# Editing a minibinder against a fructose-family PTS IIA domain

The surface this binder covered was a mixed one: a helix rich in leucine and methionine, neighbouring loops carrying nonpolar and acidic side chains, and a polar patch with an arginine and a histidine. It belonged to a PTS system fructose subfamily IIA component domain protein from Bacilli.

Target sequence: MSVEDVLDIKQVVIDLEASSQAEVIERLANELDKKGVLSNKEAYIQSVLEREEHSTTGVGNGVAIPHGKSDTVTEAAIAFAKLNTPVEWQSLDDQPVVIVIMLAIPNSEKGETHLRLLSEIAMKLMDDEFIVALKEETDPANIIKILK

Starting binder, 92 residues: HSSLSPGERKRALFKFLAKQLFRFLEDEEDPEEVVKEFMDAARELGLTKDDLFDVFDTAYDIFVMEYGNDDDDEVTEAFFELLEAIKDYEDQ

In silico complex, binder last:
């Protein structure tokens, strides 16, 4: 499973206008719901918000990777956003977030394969050159290529 | 100049852990080495035990709690060994 398999151009949002973490999460969950991968959008959103209260998904360098409960997900998918204004996320490095990658992985696809995807995404997103490229790119198709 | 903020040090440690997990899944790293190298990096970065728990909690949530569900999972075992090592860590 690669990023190209789970990230559709329709789920890449450039210049997302949002003023809070909750609003970003709701906006990206709406994109996943439009793709038809959520069995219960509201339960998914609530689970994402509850996990953020337990521990941050703001991994640093302006990046967050929010995720929700697998039993509300029917098919693996990612939604990507670049925010037009930084949003507070209580990140590990105390920096606000500008790039959000929302992950939805169903129970049937859990295991080593999705761990490889998550660790690859996290490792790439901590690379300063990758983040600069994502911050400068405005074409959704090229965003997917950078993440590949 | 190596005058990183505490936040920048936590970010660096998280990045290091994600890299080690990727190498482990590619069979380039043993679980014991993941724990040892994480703890060595934490000491080199001058982090506190509370900082290590912050990094651990975020990583565990992302890589294990939602998506791990195998009792024999070596990644889950590595995280439990890491938790025990963090408990014995002396603040820098």
């Amino acid at each position: 499973m690669s990023v190209e398999d789970v990230l559709d151009i329709k789920q890449v949002v450039i210049d997302l206008e949002a003023s809070s973490q909750a609003e970003v999460i709701e906006r990206l969950a709406n994109e996943l719901d439009k793709k038809g991968v959520l069995s219960n959008k509201e339960a998914y959103i609530q689970s994402v918000l509850e996990r953020e209260e337990h521990s941050t998904t703001g991994v640093g360098n302006g990046v967050a990777i929010p995720h929700g409960k697998s039993d509300t997900v029917t098919e693996a998918a990612i939604a990507f956003a670049k925010l037009n204004t930084p949003v507070e996320w209580q990140s590990l490095d105390d920096q606000p977030v500008v790039i959000v990658i929302m992950l939805a992985i169903p129970n049937s696809e859990k295991g080593e394969t999705h761990l490889r995807l998550l660790s690859e995404i996290a490792m790439k997103l901590m690379d300063d050159e990758f983040i600069v490229a994502l911050k400068e790119e405005t074409d959704p198709a090229n965003i997917i290529k950078i993440l590949k | 100049h190596s005058s990183l903020s505490p936040g920048e040090r936590k970010r660096a440690l998280f990045k290091f852990l994600a890299k080690q997990l990727f190498r482990f899944l590619e069979d380039e790293e043993d679980p014991e080495e993941v724990v040892k190298e994480f703890m060595d990096a934490a000491r080199e970065l001058g982090l506190t035990k509370d900082d290590l728990f912050d990094v651990f909690d975020t990583a565990y949530d992302i890589f294990v709690m939602e998506y791990g569900n195998d009792d024999d999972d070596e990644v889950t075992e590595a995280f439990f060994e890491l938790l025990e090592a963090i408990k014995d860590y002396e603040d820098q």

Every structure and outcome here was computed, and none was measured.

The binder met that surface mainly through its first and third helices. Let's follow the mutants in order, comparing each with the incumbent, the best design up to that point.

## R11F

With the incumbent as the baseline, R11F left predicted affinity about level. In the binder's first helix, Arg11 had rested against target Gly60 and Asn61 and formed a salt bridge with Asp93. Phenylalanine gave up the bridge and reached target Val59, while binder Lys10 and Lys15 each lost a contact. Nonpolar packing may have offset those losses. Arg11 stayed.

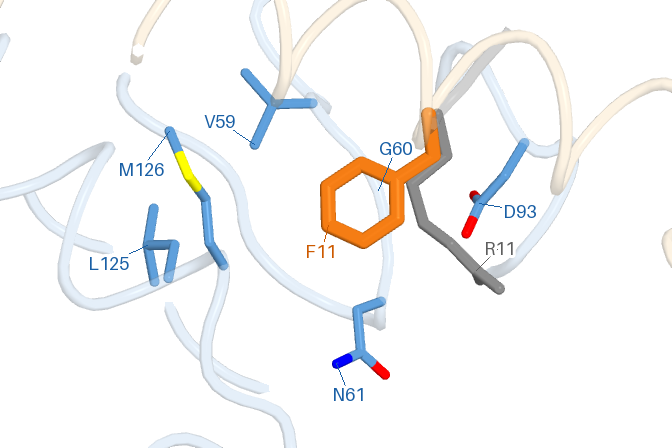
R11F near target Val59, Gly60, Asn61 and Asp93, with the old side chain gray, the new one orange and target residues blue. Throughout, dashed lines are the polar contacts of just the one model drawn; the discussion ignores those that don't recur across predictions.

## D61E

After D61E, the binder was predicted to bind more loosely. Asp61, in its third helix, had paired with target Arg51 and hydrogen-bonded to target His67. Glutamate, one carbon longer, kept the salt bridge but lost the hydrogen bond, which may have mattered in this pose. Binder Arg11 gained a bridge and Glu66 lost a hydrogen bond. The edit was dropped.

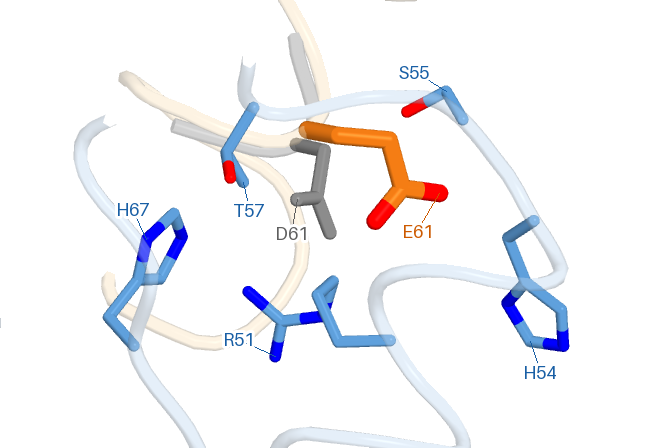
D61E beside target Arg51, His54 and His67.

## D73N

Modelling suggested that D73N left the interface about as strong as before. Neither side chain made a lasting target contact from this binder loop, so removing the charge probably had little to disturb. The incumbent stood.

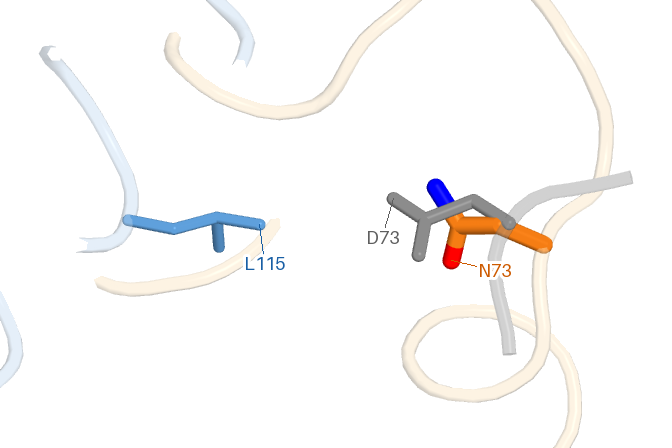
D73N, shown with target Leu115.

## K10R

K10R outperformed the incumbent in the predictions. Lys10, in the binder's first helix, had simply leaned on target Leu92. Arginine hydrogen-bonded to that residue's backbone and formed a salt bridge with target Asp94, its broad charged tip serving both partners.

The pose also shifted. Binder Arg11 reached target Leu125 and Asp128, and binder Ile62 met target Leu118, while binder Glu66 left target Arg51 and binder Leu25 left target Leu115. The gain may therefore have reflected the whole rearrangement. This mutant became the incumbent.

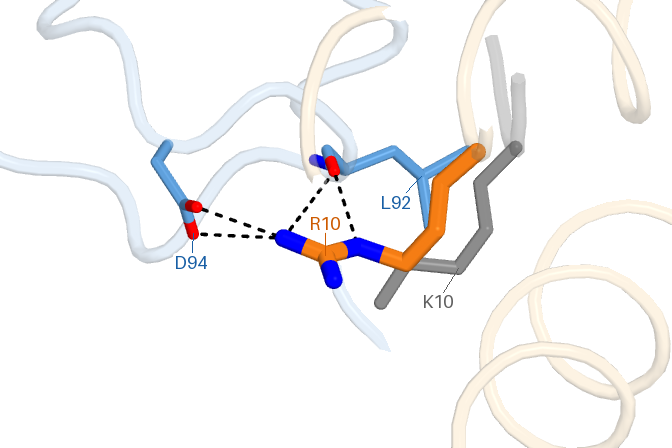
K10R beside target Leu92 and Asp94.

## D61L

Against the new incumbent, D61L lost heavily on predicted affinity. Binder Asp61 had engaged target Arg51 and His67, and a leucine side chain could supply neither the salt bridge nor the hydrogen bond. The mutant could not be placed reliably on the target, so its contacts were unknown, but this polar patch plausibly needed an acidic partner. Asp61 remained.

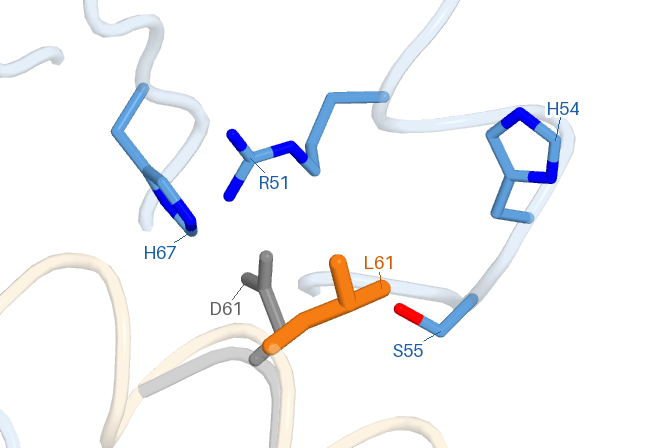
D61L laid onto the earlier design's pose, near target Arg51 and His67.

## A18V

Relative to the incumbent, A18V raised predicted affinity. Ala18, in the binder's first helix, had only grazed target Met123 and Met126. Valine packed against both, its extra methyl groups apparently filling spare nonpolar space. Binder Lys19 also met target Met123, and binder Glu66 took over from Tyr67 in hydrogen-bonding to target Ser119. A18V was carried forward with K10R.

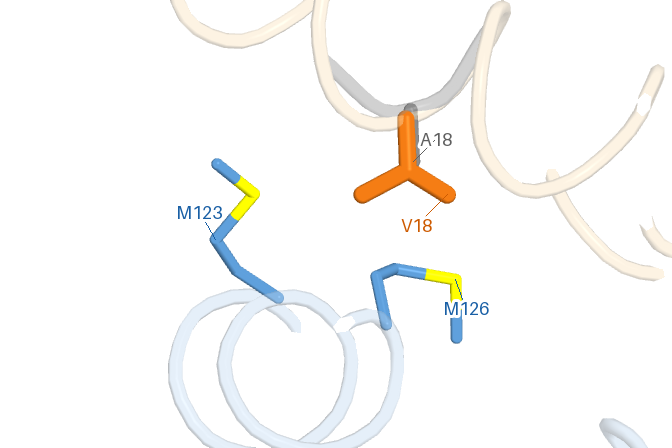
A18V beside target Met123 and Met126.

## L25I

After L25I, the binder was expected to bind much as before. By now its first-helix Leu25 only brushed target Arg116, and isoleucine found no stable partner. There seemed little to lose at this edge, and leucine stayed.

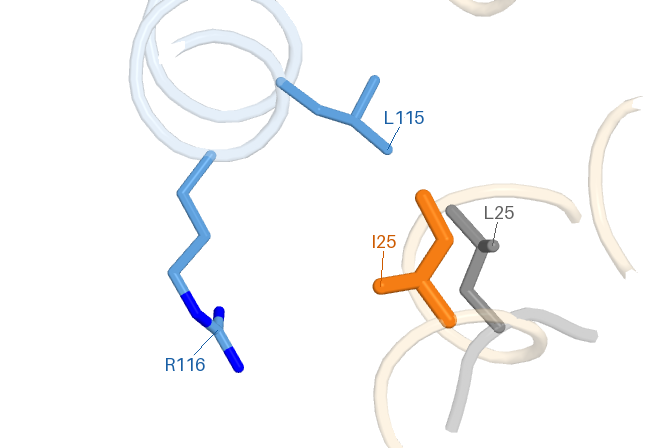
L25I near target Leu115 and Arg116.

## F22Q

In the model, F22Q left the interface's strength essentially intact. Phe22, in the binder's first helix, had lain across target Ser119, Glu120 and Met123, whereas glutamine touched only Met123. That methionine also gained binder Phe63 as a partner and lost Lys19. The ring appeared dispensable, but with no gain the edit was set aside.

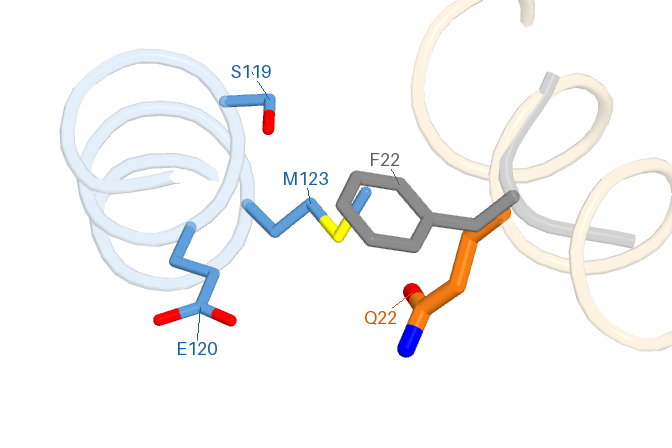
F22Q beside target Ser119, Glu120 and Met123.

## V55T

V55T underperformed the incumbent in predicted binding. Valine and threonine both made only glancing contact with target Leu92, so the contacts did not explain it. Threonine has a similar shape but carries a hydroxyl, which perhaps suited the packing around the binder's third helix less well. Val55 was retained.

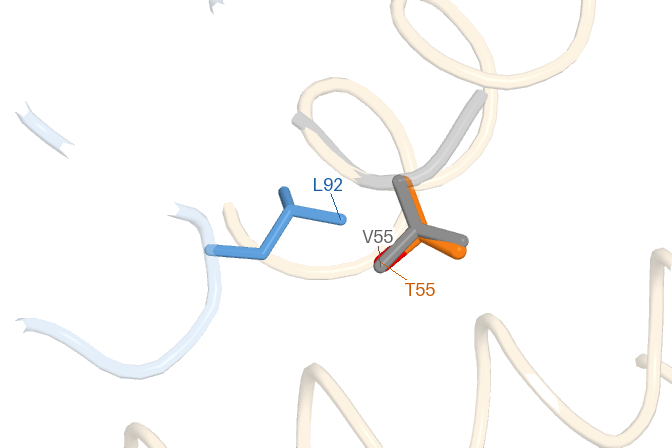
V55T near target Leu92.

## D61E on the K10R+A18V background

Against this incumbent, D61E roughly tied on predicted affinity. Glutamate again held target Arg51 and let go of His67, and binder Tyr67 lost its hydrogen bond to target Arg116. Remember that this edit had hurt earlier: its cost apparently depended on the surrounding sequence and pose. Aspartate stayed.

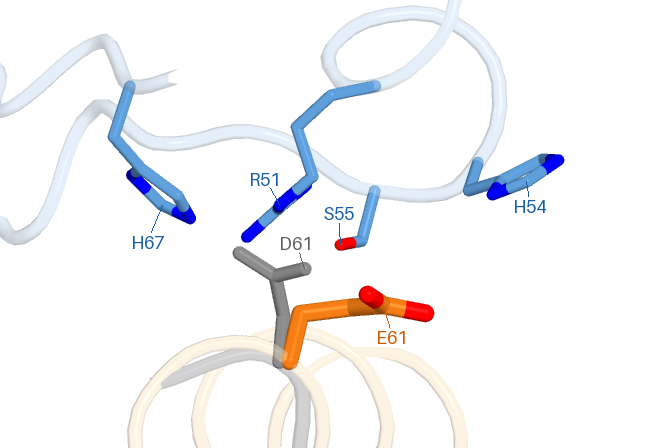
D61E with target Arg51, His54, Ser55 and His67.

## R11H

R11H kept computed affinity near the incumbent's baseline. Binder Arg11 had bridged to target Asp128 and hydrogen-bonded to the backbone of Leu125. The shorter histidine bonded to the backbone of target Val59 instead, still lying against Gly60 and Asp93. As with phenylalanine, different contacts seemed to serve equally well. The edit was not kept.

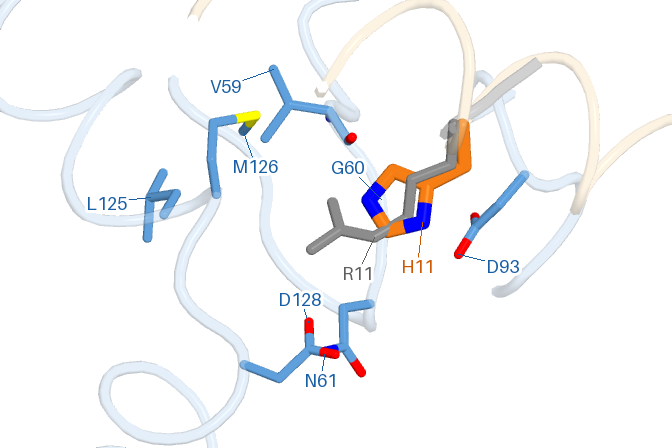
R11H among target Val59, Gly60, Asp93, Leu125 and Asp128.

## F22W

After F22W, the binder was predicted to hold on about as before. The larger ring covered the same target residues, Ser119, Glu120 and Met123, while binder Tyr67 lost its hydrogen bond to target Arg116. Extra aromatic bulk found no new partner, and Phe22 remained.

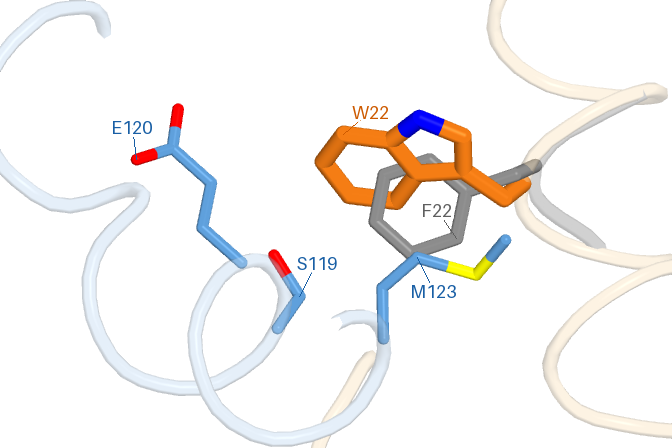
F22W beside target Ser119, Glu120 and Met123.

## E66R

Modelling indicated that E66R weakened the interface. Glu66, in the binder's third helix, had hydrogen-bonded to the backbone of target Leu117, Leu118 and Ser119, and to the serine's side chain. Those residues began a helix, where exposed backbone amides generally welcome a negative charge. Arginine lost these bonds and brought positive charge close to target Arg116. Its new salt bridge with target Glu120 apparently could not compensate, and the edit was dropped.

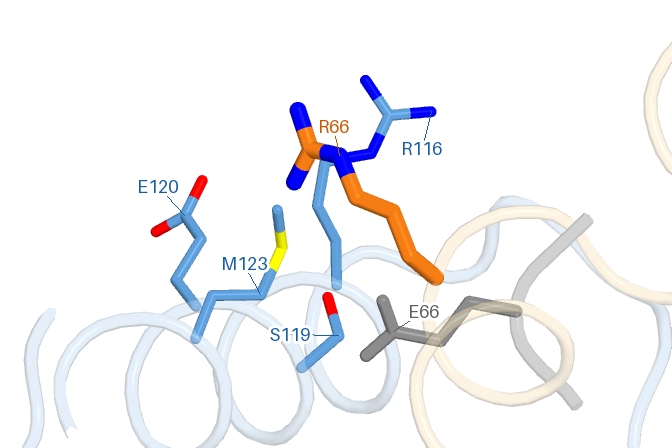
E66R, with the old binder laid onto the new pose, near target Arg116, Ser119 and Glu120.

## Y67F

Y67F about matched the incumbent in the predictions. Tyr67, in the binder's third helix, had touched and hydrogen-bonded to target Arg116. Without the hydroxyl, the ring settled against target Leu115, and binder Glu66 lost its bonds to target Ser119. New nonpolar contact may have balanced the polar losses. Tyrosine stayed.

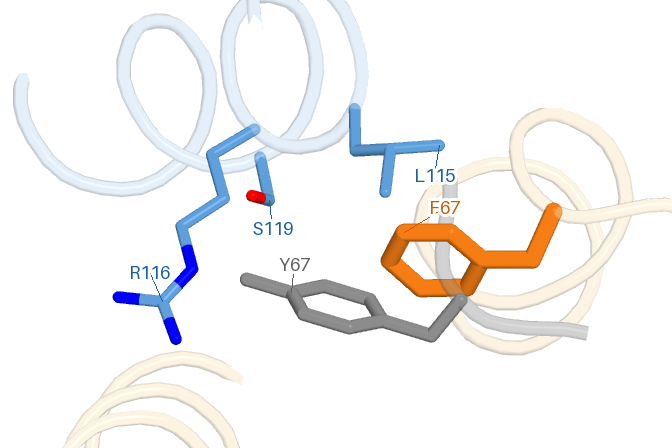
Y67F near target Leu115, Arg116 and Ser119.

## V55M

Against the incumbent, V55M lost by a wide margin on predicted affinity. Methionine, like valine, scarcely reached target Leu92, but contacts changed further along the third helix. Binder Ile62 came off target Ser119, binder Met65 came off target His67, and binder Glu66 exchanged packing against target Arg116 for His67. The longer side chain may have disturbed how that helix sat. The edit was discarded.

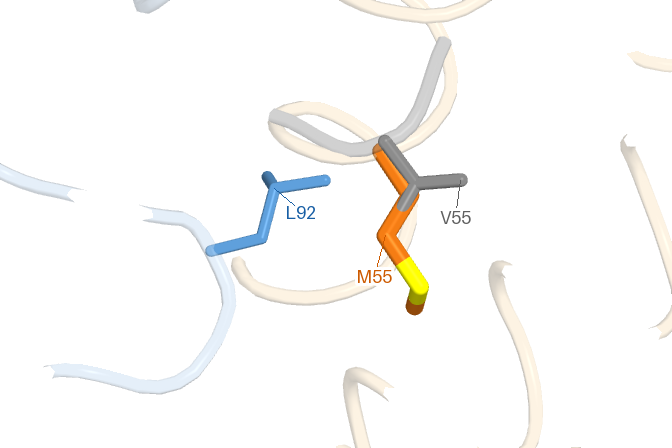
V55M near target Leu92.

## E8H

With the incumbent as the baseline, E8H left predicted affinity about unchanged. From the binder's first helix, glutamate and histidine alike only skimmed target Asp93, probably too lightly for the change in charge to matter. Glu8 stayed.

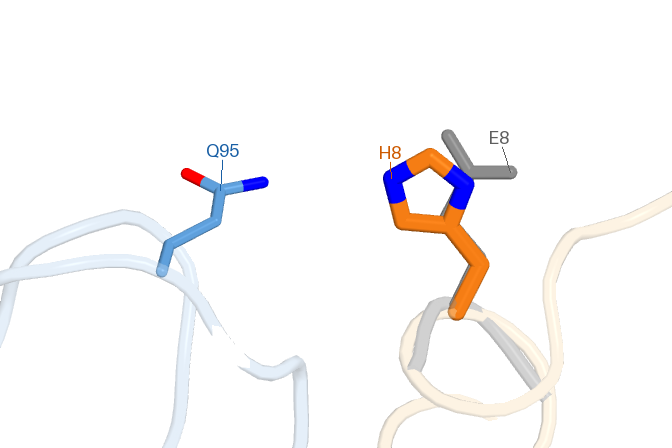
E8H, shown with target Gln95.

## The final design: K10R+A18V

The best design overall was K10R+A18V, which had a confidently modelled interface and was predicted to bind better than the start.

Final sequence: HSSLSPGERRRALFKFLVKQLFRFLEDEEDPEEVVKEFMDAARELGLTKDDLFDVFDTAYDIFVMEYGNDDDDEVTEAFFELLEAIKDYEDQ

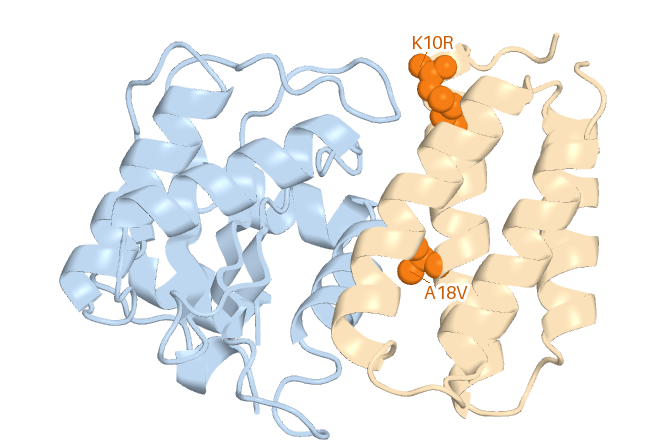
The whole final complex, with the target pale blue, the binder pale orange and the K10R+A18V side chains as orange spheres.

So what did this target want? On the binder's first helix, the predictions favored arginine at position 10, reaching target Leu92 and Asp94, and a compact nonpolar valine at 18, against target Met123 and Met126. Positions 11 and 22 touched the target too, but tolerated quite different side chains.

On the third helix, they favored acids: aspartate at 61 for target Arg51 and His67, with glutamate acceptable only in the later background, and glutamate at 66 for the backbone of target Leu117 to Ser119. Binder Phe14, Ile62 and Met65 supplied further packing, though no edit tested them.

The predictions argued against leucine in place of the acid at binder position 61, a positive charge at 66, and a more polar or longer side chain at 55. That valine hardly touched the target, yet both replacements lowered predicted binding.